# Designing a minibinder against gluconolactonase

The target is a Burkholderiales gluconolactonase, possibly one domain of it.

Target sequence: MLGHRHSESFKGVNDLTFDARGRLWFTDQGQSGLHDPTGRVLRLDTADGRLDVLLSNAPSPNGLALDAHGAALYLAVTRASAVWRAPLVGQGVSKVGQFQGFFGASGPDGLAVDVDNRLVVGHASLRGAFVLNALGEITHYVRSPVGATVTNVAFRPGTRTLVLVESQTGTVLEADLPAAGLPLFSHS

Starting binder: MEIDDVVKAYMFERENNATQLVIDREGNAELLRFDMSDPEEREEYEELKRRLRERLGDRLRIF

Here is the predicted structure of the unmutated complex.
Amino acid sequence: MLGHRHSESFKGVNDLTFDARGRLWFTDQGQSGLHDPTGRVLRLDTADGRLDVLLSNAPSPNGLALDAHGAALYLAVTRASAVWRAPLVGQGVSKVGQFQGFFGASGPDGLAVDVDNRLVVGHASLRGAFVLNALGEITHYVRSPVGATVTNVAFRPGTRTLVLVESQTGTVLEADLPAAGLPLFSHS
Amino acid sequence: MEIDDVVKAYMFERENNATQLVIDREGNAELLRFDMSDPEEREEYEELKRRLRERLGDRLRIF
């Protein structure tokens, strides 16, 4: 039985990423939503196994990404129909705010960052992905020619090619964007 | 969580400790910590690692 010694449990781990210091960031979505906003953002220090809870009030946190400079966390909060932005200060986050708002039956999901610090936001009900600049303005819209449910986005390593996962039809889509994706530390 | 339900695992091996994150198909996950200076915990870790490696192949990532 895996869970009976020095363990902690999570329900609905949705997305994971490493930072430049080798720490693993992930979301713990559970069954959270606006009615019970208990979703969390966690960070595991892989050197010693220390686990920090950075946020504990998110209604359905899905994708997360660090900005190109490691200075802020972006969080796709699906059931708040928003992307949140939290500056990183010391060992934590500061004054979390809404970076961009959306509408629709669902919300933002997968996130990716380019080398020019743009944020790409896959949207689970708005038929595509939105590209945000560092001010949070929408500068591009990548429209799905098939289903309306873009659940994840990622750049092909070393290229400007954005890959989109459209989950309604199970289709993988591609589009070229202005800049290459941000290199990821544990990317292999 | 049963070992047979695990679909992805991350292991972080250090001099005196190891940490393991295991995830099932539904996104349920467990974070396990091992004191590698304790022979019993080290043996437990190595046995779990062996079983997970056999089952997961490339989906077990060790750092």
């Amino acid at each position: 039985m895996l869970g009976h010694r020095h363990s902690e449990s999570f329900k609905g781990v949705n997305d994971l990423t490493f930072d430049a210091r080798g720490r693993l960031w992930f979301t713990d979505q559970g069954q959270s939503g606006l009615h019970d906003p208990t979703g969390r953002v966690l960070r595991l220090d892989t050197a010693d196994g220390r686990l920090d809870v950075l946020l504990s009030n998110a209604p359905s946190p899905n994708g997360l990404a660090l900005d190109a400079h490691g200075a802020a966390l972006y969080l796709a909060v699906t059931r708040a129909s928003a992307v949140w932005r939290a500056p990183l200060v010391g060992q934590g986050v500061s004054k979390v705010g809404q970076f961009q708002g959306f509408f629709g039956a669902s919300g933002p999901d997968g996130l990716a960052v380019d080398v020019d610090n743009r944020l790409v936001v896959g949207h689970a009900s708005l038929r595509g992905a939105f590209v945000l600049n560092a001010l949070g303005e929408i500068t591009h819209y990548v429209r799905s020619p098939v289903g309306a449910t873009v659940t994840n986005v990622a750049f092909r390593p070393g290229t400007r090619t954005l890959v989109l996962v459209e989950s309604q039809t199970g289709t993988v889509l591609e589009a070229d964007l202005p800049a290459a994706g941000l290199p990821l530390f544990s990317h292999s | 969580m049963e070992i047979d339900d695990v679909v992805k695992a991350y292991m972080f091996e250090r001099e005196n400790n190891a940490t393991q994150l295991v995830i099932d198909r539904e996104g349920n996950a467990e974070l396990l910590r091992f004191d590698m200076s304790d022979p019993e915990e080290r043996e437990e870790y190595e046995e779990l690692k062996r079983r997970l490696r056999e089952r997961l192949g490339d989906r077990l990532r060790i750092f």

All structures and binding outcomes here are computed predictions, with no laboratory measurement behind them.

## 1. M1Y and N28Q

Binder M1 has no stable target contact, and N28 grazes target F10, K11 and G12. What does mutating both do?

Prediction: Binding is reduced, and the starting design remains the incumbent. The mutant cannot be placed reliably on the target, a loss the sparse original contacts do not explain.

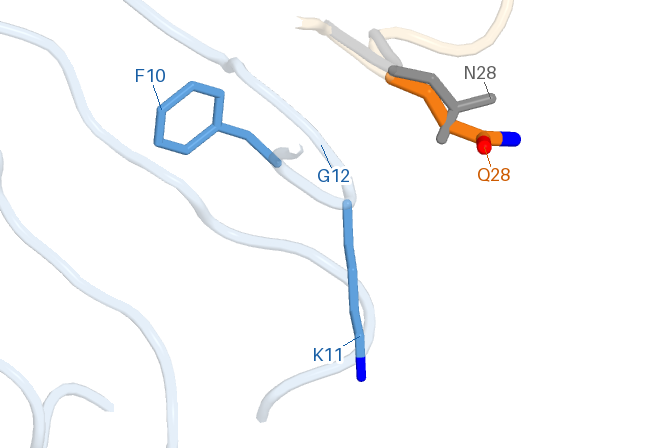
N28Q beside target F10, K11 and G12, with the old side chain gray, the new one orange and target residues blue. In every panel, a dashed line is a polar contact in that particular model; some don't hold up in repeat predictions, and the text doesn't count them.

## 2. L31Y and R61T

Binder L31 forms a backbone hydrogen bond with target E8 and rests against F10, L44 and L51; binder R61 brushes target S186. How do tyrosine and threonine fare?

Prediction: The modelled interaction gets much weaker, with no dependable pose. Tyrosine may be too bulky and polar for leucine's hydrophobic site, though R61T could contribute.

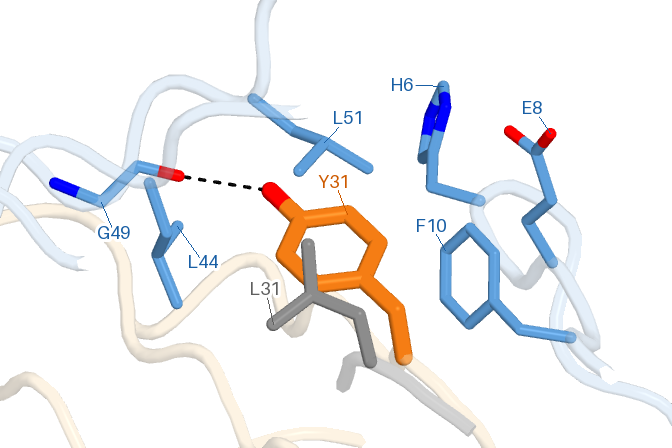
L31Y with target E8, F10, L44 and L51.

## 3. R14N and R33H

Binder R14 hydrogen-bonds to target T46 and touches A47. Binder R33 forms a salt bridge with target E8 and bonds to the G49 backbone. What happens with shorter polar residues?

Prediction: Affinity is predicted to fall sharply, and the pose becomes uncertain. The replacements may not reach the arginines' partners.

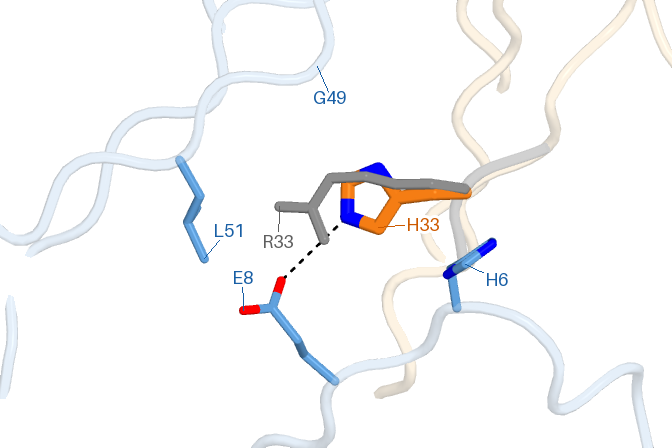
R33H with target H6, E8, G49 and L51.

## 4. N17F and G27L

Binder N17 hydrogen-bonds to the target A47 backbone, while binder G27 pairs backbone to backbone with target G12 and V13. How do hydrophobic side chains do here?

Prediction: Binding is improved, making this mutant the incumbent. F17 lies against target A47, D48 and G49; L27 keeps the backbone bonds and adds packing against target G12, V13 and N14. The newly buried surface probably outweighs losing N17's bond and the packing of binder R14 and T19.

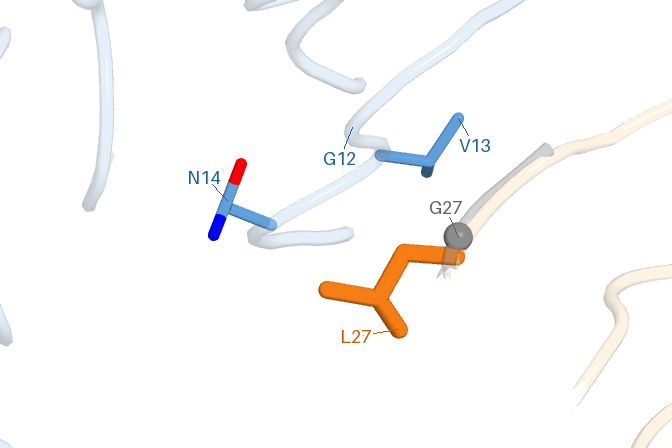
G27L with target G12, V13 and N14.

## 5. F12D and L27I

Binder F12 sits against target F18, L44 and T46, and binder L27 covers the target's G12–N14 loop. What follows from aspartate and isoleucine?

Prediction: Modelled binding drops steeply, leaving no reliable pose. A charge facing hydrophobic residues is the likelier cause, but L27I is not tested alone.

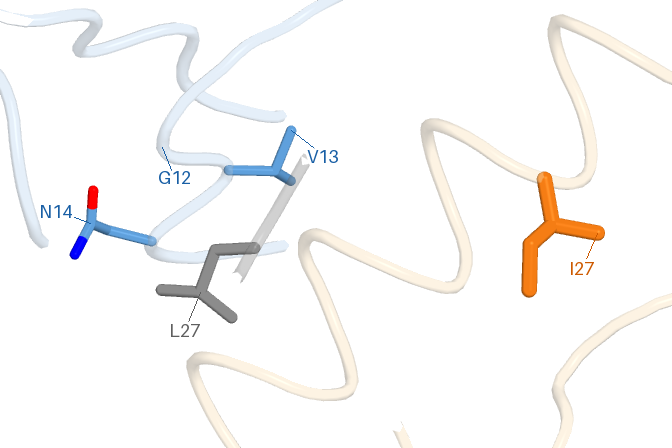
L27I, overlaid on the earlier pose, with target G12, V13 and N14.

## 6. L27Y and L31P

Binder L27 and L31 supply both packing and backbone bonds, to target G12 and V13 and to target E8 respectively. What do tyrosine and proline change?

Prediction: The pair is predicted to diminish binding greatly, and no clear pose emerges. Proline lacks a backbone NH and probably disrupts strand pairing, obscuring any effect of Y27.

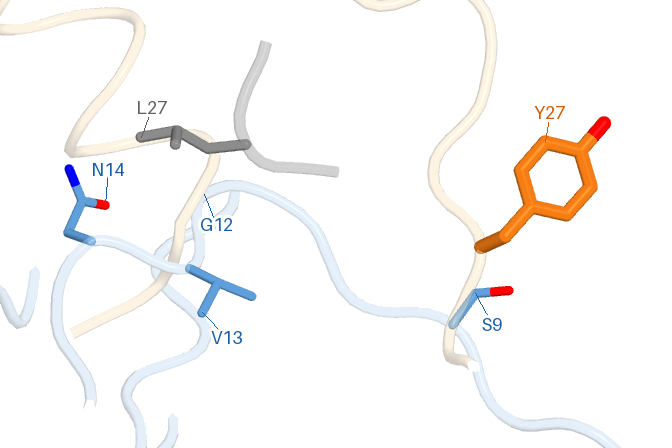
L27Y, overlaid on the earlier pose, with target G12, V13 and N14.

## 7. F12P and L31A

Binder F12 contacts target F18, L44 and T46; binder L31 contacts target F10, L44 and L51. What if both shrink?

Prediction: Binding is greatly reduced, and the binder's placement is unsettled. Both mutations remove hydrophobic bulk, and proline may also distort its strand.

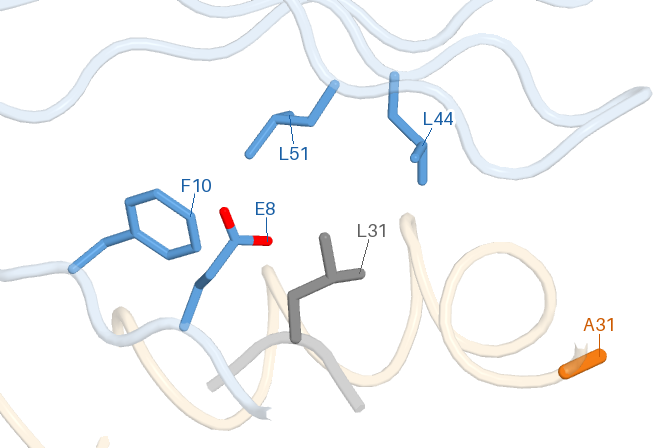
L31A, overlaid on the earlier pose, with target E8, F10, L44 and L51.

## 8. F12L and F34Y

Binder F12 leans on target F18, L44 and T46, whereas binder F34 has no lasting target contact. How do two conservative mutations fare?

Prediction: The modelled interaction gets far weaker, without a trustworthy pose. Position 12 may need an aromatic ring, or the new hydroxyl at 34 may disturb the binder itself.

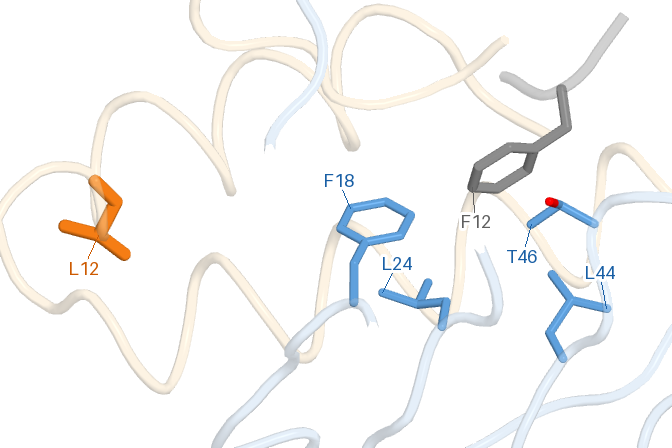
F12L, overlaid on the earlier pose, with target F18, L24, L44 and T46.

## 9. N28P and A29E

Binder N28 skims the target. Binder A29 bonds to the target F10 backbone and nestles against F10 and V13. What do proline and glutamate do to this strand?

Prediction: Expected affinity falls a long way, and the pose is unresolved. Proline could bend the pairing strand, while glutamate brings charge to a small hydrophobic site.

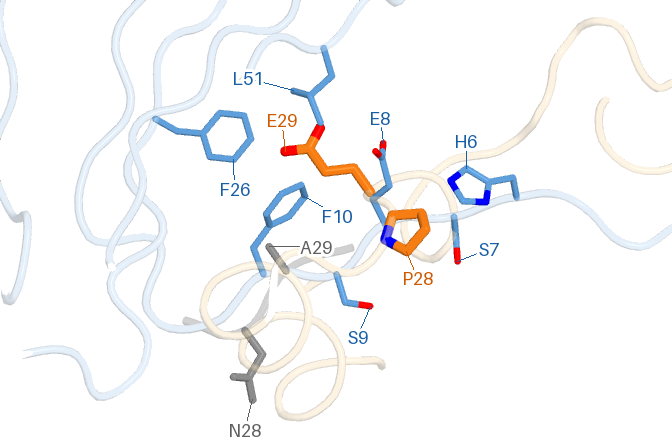
N28P and A29E, overlaid on the earlier pose, with target E8, S9, F10 and F26.

## 10. L21F and R33W

Binder L21 only grazes target F10, L16 and L24. Binder R33 has its salt bridge to target E8 and its bond to G49. What comes of two aromatics?

Prediction: Binding is greatly improved, and this mutant becomes the incumbent. F21 reaches target F10, L24 and F26. W33 retains the G49 bond, adds a backbone bond to target H6, and packs against H6, S7, E8, G49 and L51. Fuller packing and longer strand pairing probably more than repay the lost salt bridge and binder L31's lost contact with target F10. Neither mutation can be credited separately.

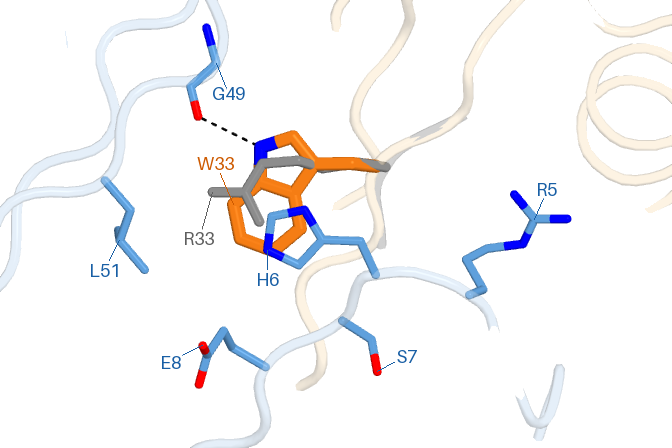
R33W with target H6, S7, E8, G49 and L51.

## 11. L27G and E41D

Binder L27 bonds to the target's G12 and V13 backbone and touches G12 and N14. Binder E41 both packs against target R5 and forms a salt bridge with it. What does trimming both do?

Prediction: The modelled interaction gets weaker. G27 keeps the backbone bonds and D41 the salt bridge, but both lose their packing, which likely explains the decline. Binder L31 regains target F10, while W33 stops packing against target G49.

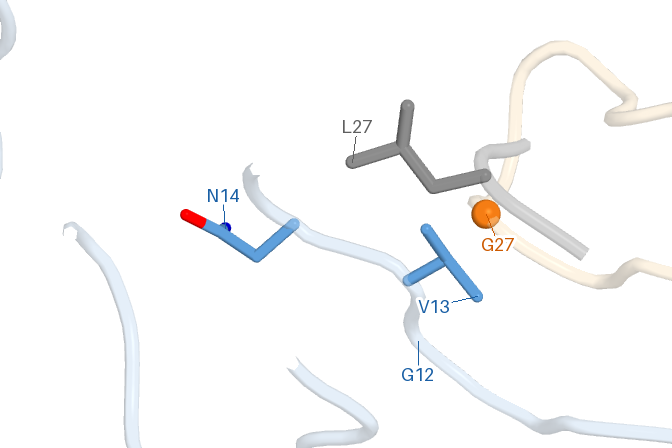
L27G with target G12, V13 and N14.

## 12. R14Y and A29D

Binder R14 hydrogen-bonds to target T46, and binder A29 fits against target F10 and V13. How does the interface take tyrosine and aspartate?

Prediction: Computed binding is much reduced, with no convincing pose. Aspartate probably clashes with the nonpolar site, as glutamate may in mutant 9, and tyrosine may miss the T46 bonds.

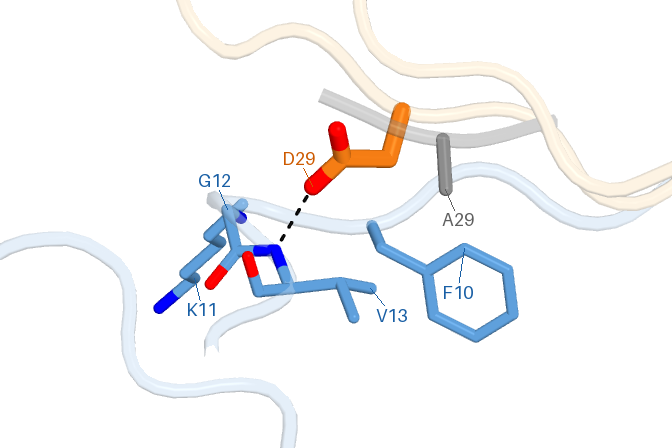
A29D with target F10, K11, G12 and V13.

## 13. R14A and E44D

Binder R14 holds target T46, and binder E44 forms a salt bridge with target R5. What is the effect of shortening both?

Prediction: Modelled affinity falls heavily, and the pose is ill defined. Alanine cannot make side-chain hydrogen bonds, and aspartate may fall short of target R5. All three R14 replacements fare badly, though each comes with another mutation.

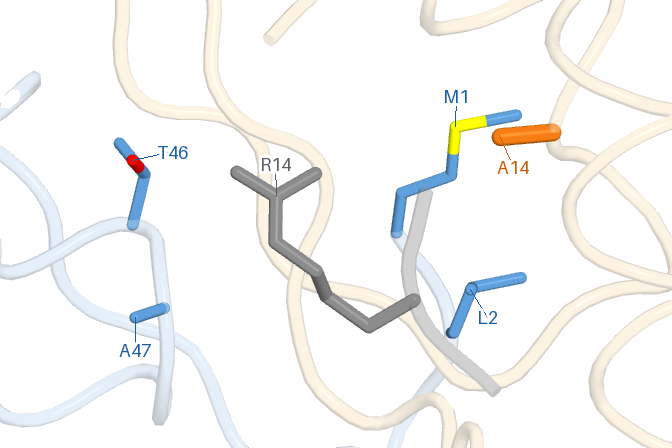
R14A, overlaid on the earlier pose, with target T46 and A47.

## 14. L31D and L48R

Binder L31 pairs with target E8 and contacts L44 and L51, while binder L48, in the helix, has no consistent target contact. What happens when both become charged?

Prediction: Binding is severely reduced, and no pose is secure. Burying aspartate among target leucines is probably costly, and R48 might also unsettle the binder's fold.

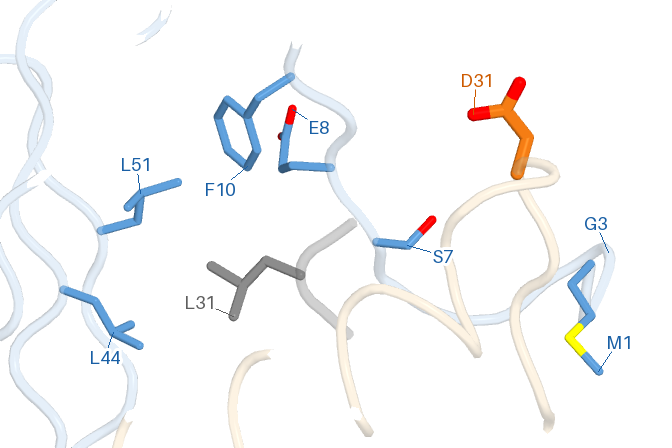
L31D, overlaid on the earlier pose, with target E8, F10, L44 and L51.

## 15. T19I and R61E

Binder T19 lightly touches target L44 and G49, and binder R61 now makes no regular target contact. What do isoleucine and glutamate bring?

Prediction: The pair is predicted to boost binding, giving a new incumbent. I19 packs against target L44 and binder L31 recovers target F10, although binder F17 and W33 lose their packing against target G49. Isoleucine suits both a strand and a leucine neighbor, making it the likelier contributor. E61 stays out of contact, but an indirect effect remains possible.

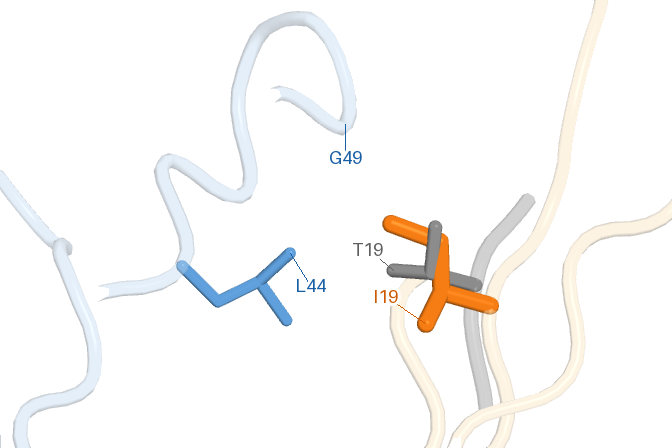
T19I with target L44 and G49.

## 16. F12T and W33R

Binder F12 contacts target F18 and T46. Binder W33 lies along target H6–E8 and L51, hydrogen-bonding to H6 and G49. How do threonine and the original arginine compare?

Prediction: The modelled interaction gets far weaker and lacks a credible pose. Arginine supports a pose in earlier designs, so losing F12 probably adds to any cost of losing tryptophan.

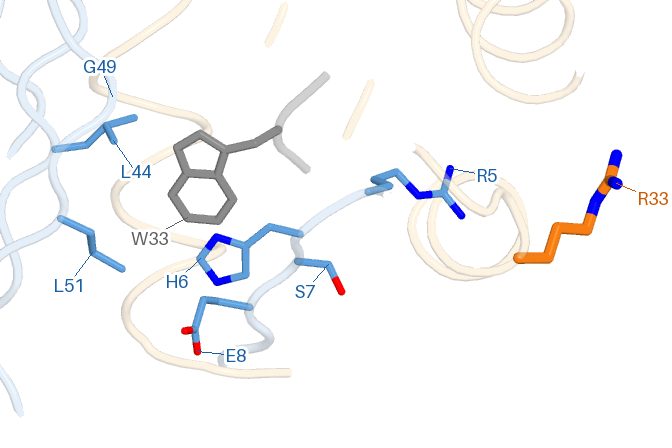
W33R, overlaid on the earlier pose, with target H6, S7, E8, G49 and L51.

## What does this target want from a binder?

Mutant 15 is the best overall, carrying N17F, T19I, L21F, G27L, R33W and R61E. Its interface is modelled with confidence, and its predicted binding is far stronger than the starting design's.

Final binder: MEIDDVVKAYMFERENFAIQFVIDRELNAELLWFDMSDPEEREEYEELKRRLRERLGDRLEIF

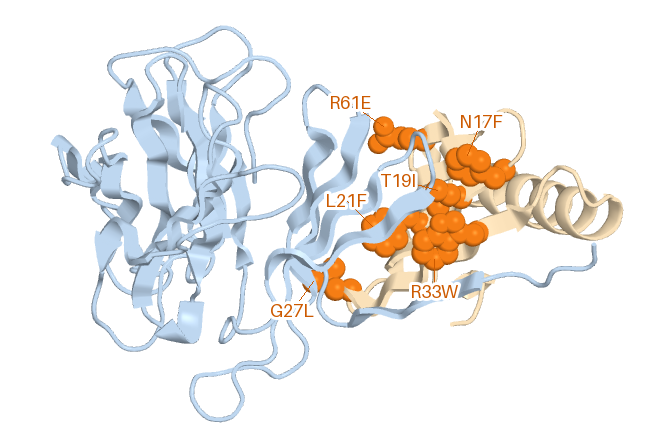
The final complex, with the target pale blue, the binder pale orange and side chains that differ from the start as orange spheres.

The predictions favor a binder strand, residues 27–33, that pairs with the target backbone between H6 and V13. Along it, they favor leucine at 27, a small alanine at 29, leucine at 31 and tryptophan at 33.

Beside that strand, they favor hydrophobic coverage: binder Y10, F12 and F63 against target F18, F17 against target A47 and D48, I19 against target L44, and F21 against target V13, L24 and F26. Long polar side chains complete the interface, with binder R14 bonding to target T46 and binder E44 pairing with target R5.

The predictions argue against proline in the contacting strands, acidic residues at binder positions 12, 29 and 31, and replacing binder F12, R14 or L31. Because every mutant changes two residues, each single-position preference remains an inference.